Mutations in a nanobody against a LysR substrate-binding domain

The target is the LysR substrate-binding domain-containing protein from Secundilactobacillus paracollinoides.

Target sequence: MTPTAAGRAILKEAQTIFTGVDAIKQIAEAQRGHAQVAFACLPCLNDWVIPNTLCQLRQSLPELAVSTTTANSGAIVDQVRADGVPFDIVIQDADDGQHRGVTYQPLFQDQYVLYVGRRSPLYGREMITYADVLAQPYIAYRDEFQTRNGGLTAMIAQRPRPNVQFRTDSLAVMKHLIASDDYVAFFPRYMSQQDSYLQSGAIQRLTVVDQPLTFTVSVVRRRQVALSSQETGVIENLEKVIRSAKLNPTDLKEGVPLSQN

Starting nanobody (both chains are numbered sequentially): QVQLVESGGGLVQAGGSLRLSCAASGFTFSINQMGWYRQAPGKQRELVAAILVDDSTYYADFVKGRFTISRGNAKNTVYLQMNSLSVEDTAVYYCATNYLDPGQFYGKYYWGQGTQVTVSS

Backbone model:
Amino acid sequence: MTPTAAGRAILKEAQTIFTGVDAIKQIAEAQRGHAQVAFACLPCLNDWVIPNTLCQLRQSLPELAVSTTTANSGAIVDQVRADGVPFDIVIQDADDGQHRGVTYQPLFQDQYVLYVGRRSPLYGREMITYADVLAQPYIAYRDEFQTRNGGLTAMIAQRPRPNVQFRTDSLAVMKHLIASDDYVAFFPRYMSQQDSYLQSGAIQRLTVVDQPLTFTVSVVRRRQVALSSQETGVIENLEKVIRSAKLNPTDLKEGVPLSQN
Amino acid sequence: QVQLVESGGGLVQAGGSLRLSCAASGFTFSINQMGWYRQAPGKQRELVAAILVDDSTYYADFVKGRFTISRGNAKNTVYLQMNSLSVEDTAVYYCATNYLDPGQFYGKYYWGQGTQVTVSS
């Protein structure tokens, strides 16, 4: 069923009203000394980075109420720009250009690896080439490798795209099909550190030696807007989790703005 | 500025050896993967060998144990020792790295200018 033009207009106004109600609730909670932080992040961080951060926050800031949501990088940046959340955690798209009103604080660098299961002809290899990936049936996350995708699509723009056989927005579906069949997919390497599929050997990660697919994970926040002490505390605890997991630090110095070119 | 400068190419007889060097600057050498590629006339550029951050090495199947990649982190240099060369190894050899520049969010490949290796029968 498709909403009418009037229905769409009403829904848009209702969204504005609910946003205002939420802001009023936050003001009231701040008056009563109850702190609340909300942020969005990439789904791939939810395997262990975000849960470990939330566990740590329960100990270090026990009175803080935290809520998280997930979205792709473009939607996440738009939420920060539109003042919907104070900050988000993203991999920035290669074609983002200059995002007016936001700044990025790098957290760590990583690369994609290939996930393969026992039925893949690549299982048992440690290092492979991009040509090896192209020979396999691929399962894609959301709009990966479509016309105007961020992340992986931007990183391979000049090379042939993988042989996408299935598409889903569920990382769990992807991992299950990889583990039980011969599909392959790129996953951020940091996800594999605490992944039960890898611990059991049902999935193996492989390094693609002629296409490292490197990226930075960053906090995105509104430019010139100070974070609260609670929001800063969340980011500090996230940084502690990253450091203790020995994820690769960036070459960027703290507070360095995005390059114009 | 990332710069990669190859040297050590030249003319060599079949069965001979050459050692290629690649001097690197403008990035943190010890935490980046390095690779050697080659391109023969009319063919696409292909990976020859790679050395990862942990010094693990990869070789293309056509190498068949004849080449060895190594690096000296103190000198920011990657090497390719090429033994038992044949006419099929004639190509321009390139040093490459995928480097994530400060202020950028995705890495991109940087290439040297190449050094010619010619193997005569």

None of these binders has been made or assayed, so all structures and effects on binding are predictions.

The first mutant combines L100F and Y106W in the nanobody's CDR3. Leu100 lies against the target's Gln109, Phe215 and Thr216. Tyr106 hydrogen-bonds to the backbone of target Gln92 and nestles among Gln92, Asp93, Ala94, Gly151, Ala154, Met155 and Phe215. Predicted affinity falls sharply relative to the starting design, which serves as the reference until a mutant beats it. The complex cannot be modelled reliably. Both replacements are bulkier, so crowding is plausible, but either could be responsible.

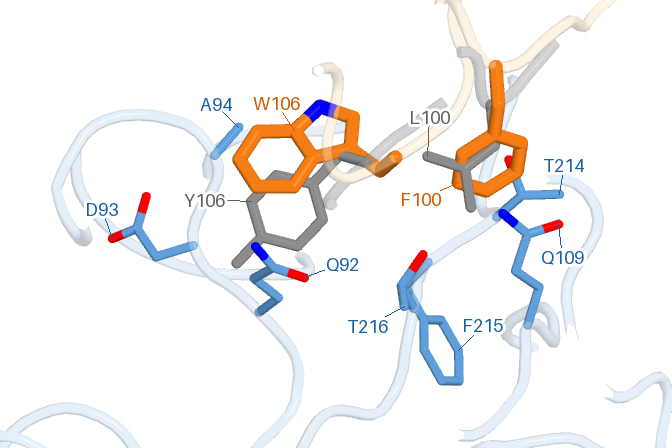
Y106W and L100F, with old side chains in gray, new ones in orange and target residues, including Gln92, Gln109 and Phe215, in blue. Only one of the repeated predictions is pictured each time, with dashes for its possible hydrogen bonds; the text goes by what most predictions agree on, which may be fewer bonds.

In CDR2, L52F puts an aromatic ring in place of a leucine that rests on target Met127. The result is a large fall in predicted affinity, with no trustworthy placement of the nanobody. Since both side chains are hydrophobic, the likely trouble is size or shape: a rigid ring may not fit where leucine does.

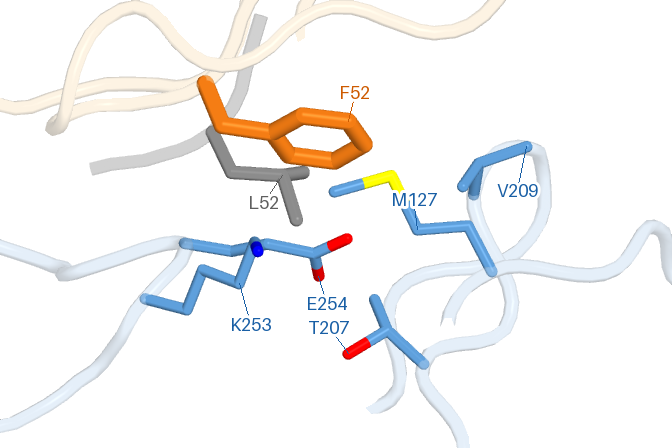
L52F beside target Met127, Thr207 and Val209.

Y106R exchanges the tyrosine lying between target Gln92, Met155 and Phe215 for arginine. Predicted affinity falls steeply, and the new contacts are uncertain. With Ala154, Met155 and Phe215 lining it, this part of the target probably offers little compensation for burying a positive charge.

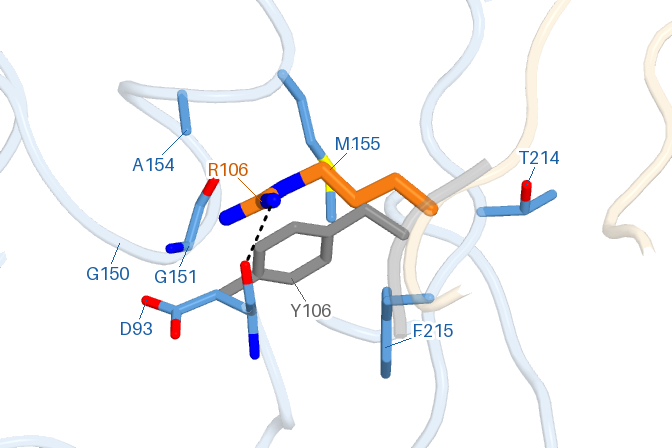
Y106R with target Asp93, Ala154, Met155 and Phe215.

Y106K puts lysine at the same site, replacing the ring and the hydroxyl that bonds to the target's Gln92 backbone. Again predicted affinity falls a long way, and no dependable binding mode emerges. A flexible chain ending in a charge is presumably a poor substitute for a broad aromatic face.

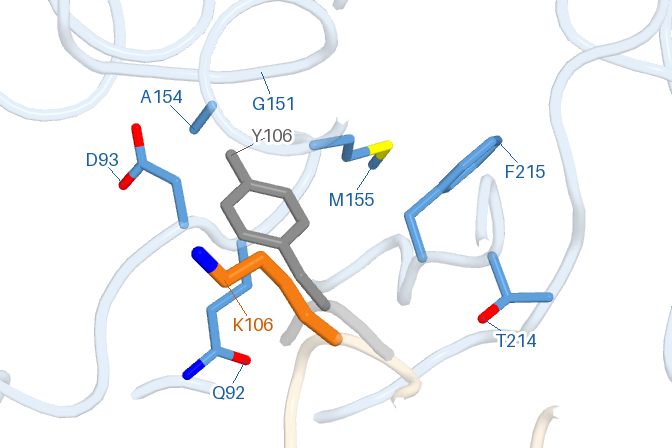
Y106K with target Gln92, Gly151, Met155 and Phe215.

The next mutant pairs Q33M with Y106M. Gln33, in CDR1, hydrogen-bonds to the backbone of target Val209, while Tyr106 occupies the pocket by target Met155 and Phe215. Predicted affinity falls, and neither methionine can be placed with confidence. Methionine cannot donate a side-chain hydrogen bond as both original residues can, which may matter at either position.

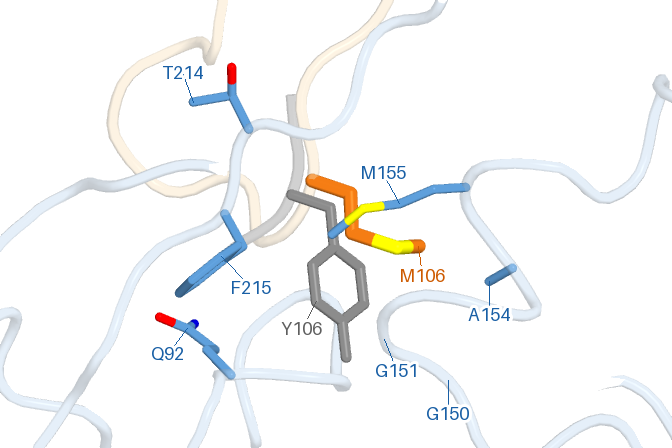
Y106M among target Gln92, Ala154, Met155 and Phe215.

G103S and Y109R come together in CDR3. Gly103 only grazes target Ser259, whereas Tyr109 lies against target Asp210 and Pro212 and hydrogen-bonds to the Asp210 backbone. Predicted affinity is essentially unchanged, so the reference stays. Ser103 makes no lasting contact, and Arg109 reproduces the tyrosine's interactions, suggesting that a long side chain with a donor at its tip can serve here. Elsewhere, nanobody Val53 gains contact with target Lys253, while nanobody Asn98 loses its hydrogen bond to Thr214 and Leu100 its contact with Thr216.

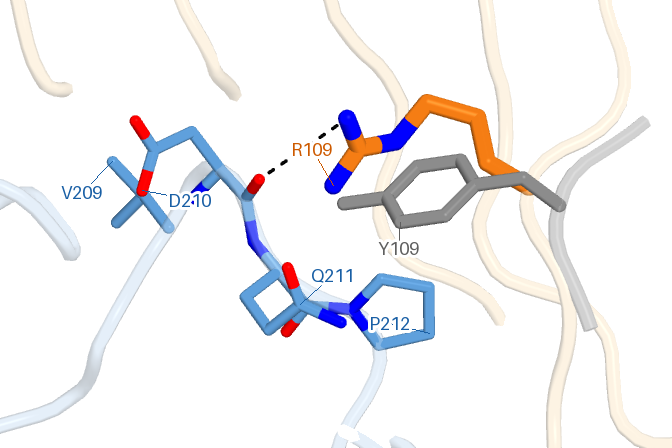
Y109R alongside target Val209, Asp210, Gln211 and Pro212.

With Y106T, threonine replaces the tyrosine that spans the target's Gln92 loop and the helix bearing Ala154 and Met155. There is a steep fall in predicted affinity, and the binding geometry is unresolved. Threonine keeps a hydroxyl but is probably too short to bridge this site. As it is neutral, charge alone cannot explain the losses at this position; the common thread seems to be losing tyrosine's particular fit.

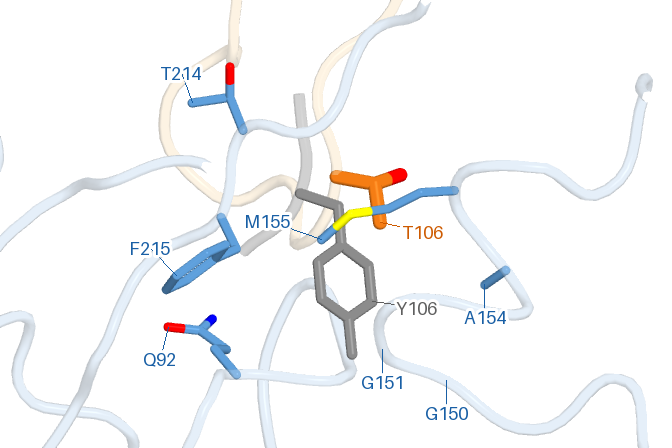
Y106T with target Gln92, Gly151, Met155 and Phe215.

Q33M now appears with F105P. Nanobody Gln33 bonds to the target's Val209 backbone, and Phe105 in CDR3 leans on target Gln92. Predicted affinity falls for the pair, and the model is too uncertain to show new contacts. Losing the glutamine's hydrogen bond could explain this, as could proline's restriction of the loop, and this mutant cannot separate the two.

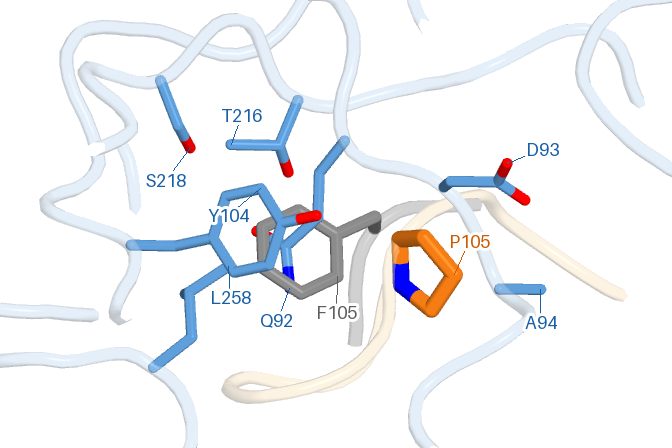
F105P near target Gln92, Asp93, Ala94 and Thr216.

L52H and Y99R change the CDR2 leucine on target Met127 and a CDR3 tyrosine that has no persistent contact with the target. Predicted affinity falls heavily, leaving no credible docked arrangement. The more polar histidine may suit the methionine poorly, or Tyr99 may help to shape its own loop.

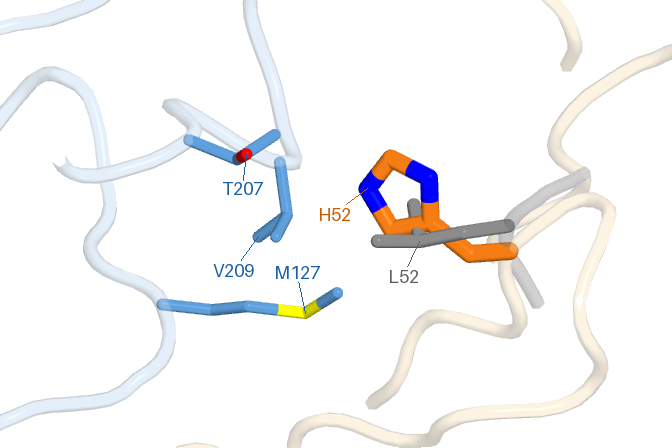
L52H beside target Met127, Thr207 and Val209.

Another mutant combines Y58S with G103A. Tyr58 in CDR2 covers target Met127, Thr129 and Val209, while nanobody Gly103 just brushes Ser259. A large fall in predicted affinity follows, without a reliable structure for the complex. Serine is too small to cover the same patch, which is a plausible cause, although an effect of alanine on the CDR3 backbone cannot be excluded.

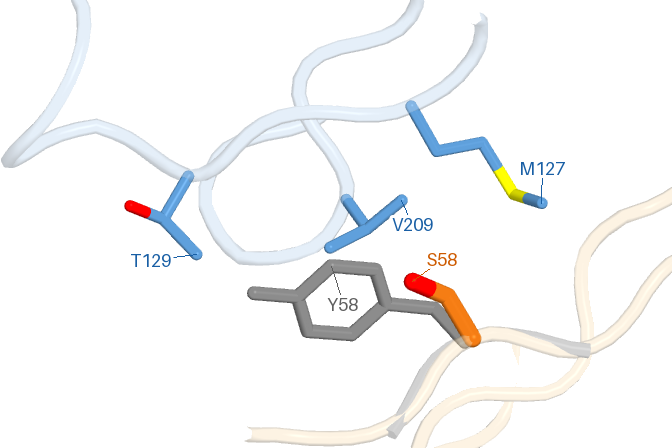
Y58S, superimposed on the reference pose, with target Met127, Thr129 and Val209.

N98Q adds one methylene to a CDR3 asparagine that touches target Pro212 and hydrogen-bonds to Thr214. Predicted affinity rises, and this mutant becomes the reference. Gln98 keeps the Pro212 contact but now bonds to the backbone of target Val209. Nanobody Tyr109 also gains a bond to that backbone, while Leu100 loses touch with target Thr216. The extra reach probably lets the amide find a better-placed partner on this target loop.

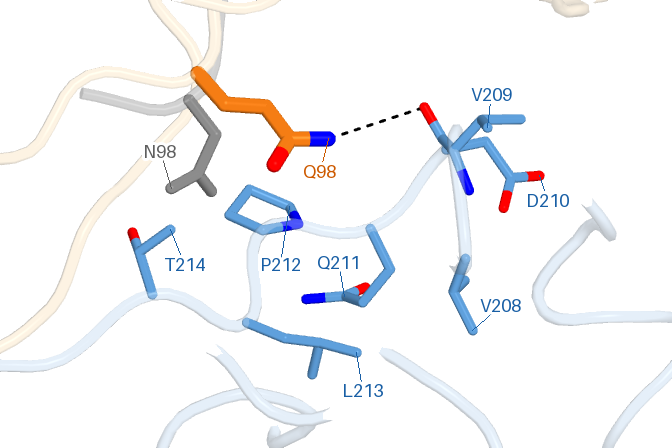
N98Q along the target segment from Val208 to Thr214.

On the N98Q background, G107D and Y109L are introduced together. Nanobody Gly107 hydrogen-bonds through its backbone to target Thr214. Tyr109 rests on target Asp210 and Pro212, and here bonds to the backbone of Val209, Asp210 and Gln211. Predicted affinity falls far below the reference, and the interface can no longer be defined. Leucine cannot make the tyrosine's side-chain bonds, and aspartate brings bulk and charge where the two backbones meet, so either could be costly.

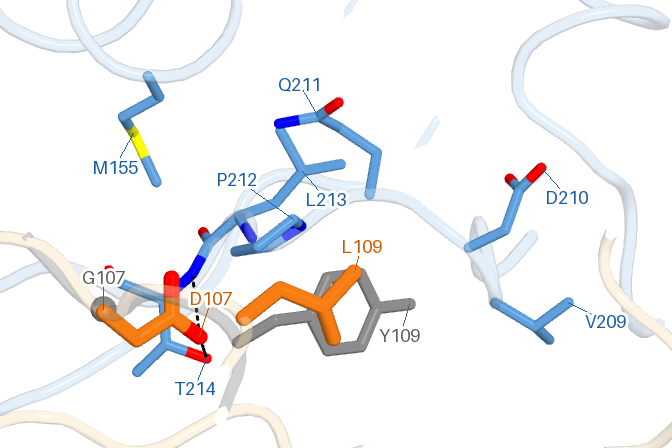
G107D and Y109L with target Val209, Asp210, Pro212 and Thr214.

L100F is next made alone, changing a leucine that in this reference contacts target Gln109 and Phe215. Predicted affinity falls sharply. No convincing model shows where the ring goes, but the site seems to favor a smaller, branched side chain. On this background at least, the mutation is harmful without any help from Y106W.

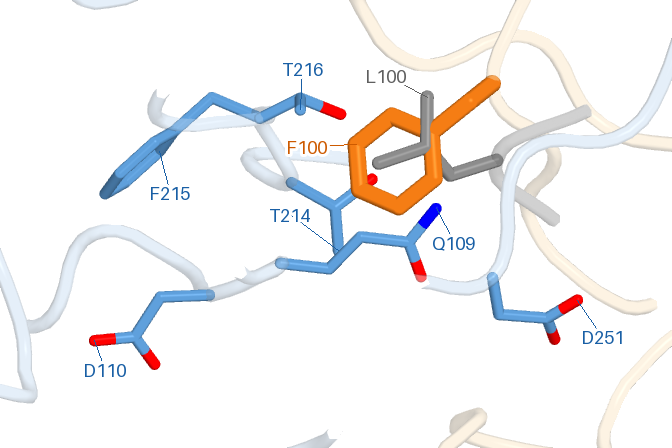
L100F near target Gln109, Phe215 and Thr216.

F105P is also made alone. In the current reference, nanobody Phe105 touches the target's Gln92 and Tyr104 and shares a main-chain hydrogen bond with Thr216. Here predicted affinity rises, and the new reference carries both N98Q and F105P. Pro105 sits against target Gln92, Asp93 and Ala94, while the Thr216 bond disappears, as does a contact between nanobody Leu47 and target Asp210. A compact residue may settle more closely against the Gln92 loop. This points to Q33M as the liability in the earlier pairing, though that mutant also lacked N98Q.

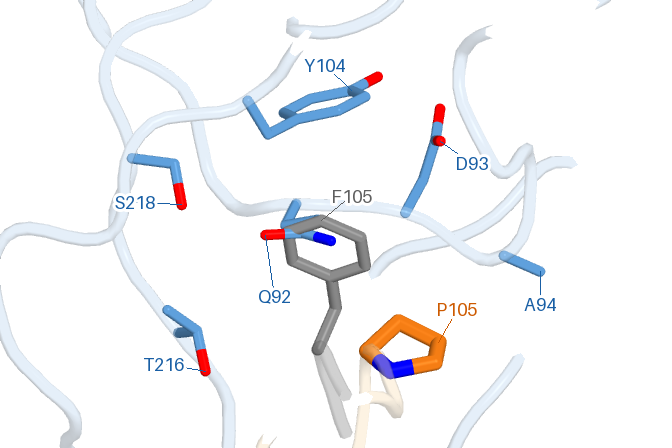
F105P with target Gln92, Asp93, Ala94 and Tyr104.

P105A and G107A place alanines on both sides of nanobody Tyr106, replacing the proline against the target's Gln92 loop and the glycine bonded to target Thr214. Predicted affinity rises again, making this the reference. Ala105 touches Gln92 and Asp93 and restores the main-chain bond to Thr216, perhaps because alanine is small yet has the backbone NH that proline lacks. Ala107 keeps the main-chain pairing with Thr214 and adds packing there, though the glycine's other bond to that residue is gone. The backbone of nanobody Gly103 also gains a bond to target Gln92. Either alanine, or both, could account for the gain.

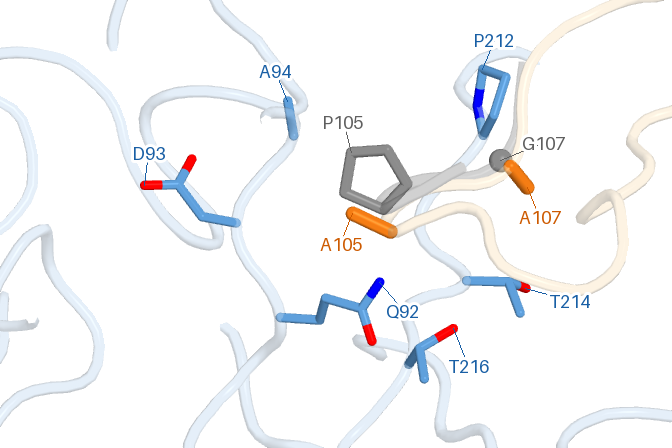
P105A and G107A with target Gln92, Asp93, Thr214 and Thr216.

A50F enlarges a CDR2 alanine that makes only glancing contact with target Val209. Predicted affinity falls steeply, and the reference is kept. The nanobody's position becomes uncertain, so it is only an inference that there is too little room here for a phenyl ring.

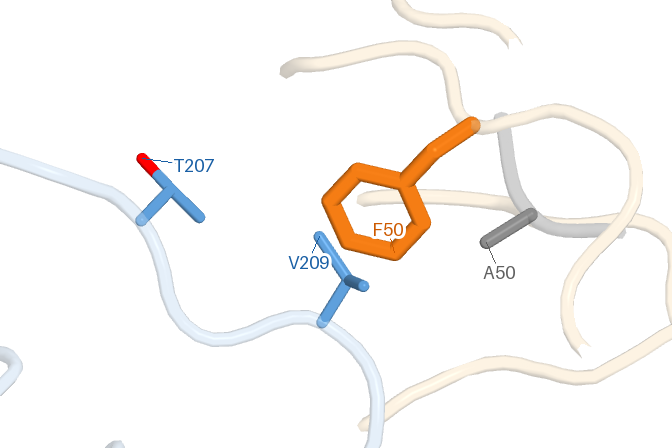
A50F beside target Thr207 and Val209.

The best design of the series carries N98Q, F105A and G107A relative to the start, and its predicted affinity is far higher.

Its sequence is: QVQLVESGGGLVQAGGSLRLSCAASGFTFSINQMGWYRQAPGKQRELVAAILVDDSTYYADFVKGRFTISRGNAKNTVYLQMNSLSVEDTAVYYCATQYLDPGQAYAKYYWGQGTQVTVSS

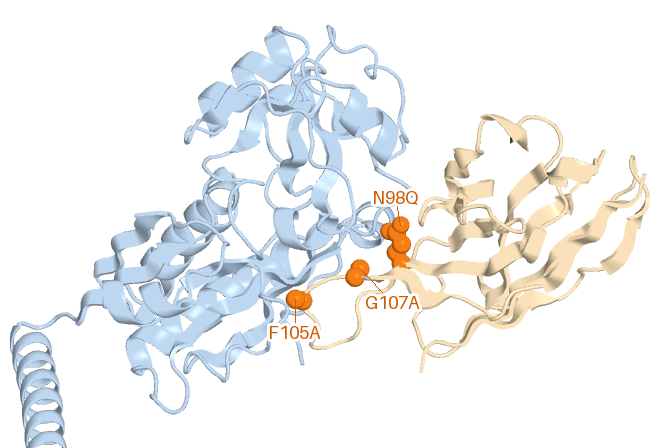
The whole final complex, with the target in pale blue, the nanobody in pale orange and side chains that differ from the start as orange spheres.

The predictions favor a binder whose CDR3 pairs with the target's backbone at Thr214 and Thr216 and seats Tyr106 among target Ala94, Gly151, Ala154, Met155 and Phe215. In the best design, that tyrosine bonds to the Gly151 backbone and is flanked by small residues at 105 and 107. The target's backbone at Val209 and Asp210 calls for side chains with reach and hydrogen-bonding tips, supplied by the nanobody's Gln33, Gln98 and Tyr109, with arginine apparently tolerated at 109. Nanobody Leu52 and Tyr58 provide the hydrophobic cover for target Met127, and Leu100 does the same for Phe215.

The predictions argue against phenylalanine at binder positions 50, 52 and 100, and against a positively charged or short residue at 106. Less certainly, since the evidence comes from double mutants, they also discourage removing the hydrogen-bonding groups at 33 and 109, shrinking Tyr58 or placing aspartate at 107.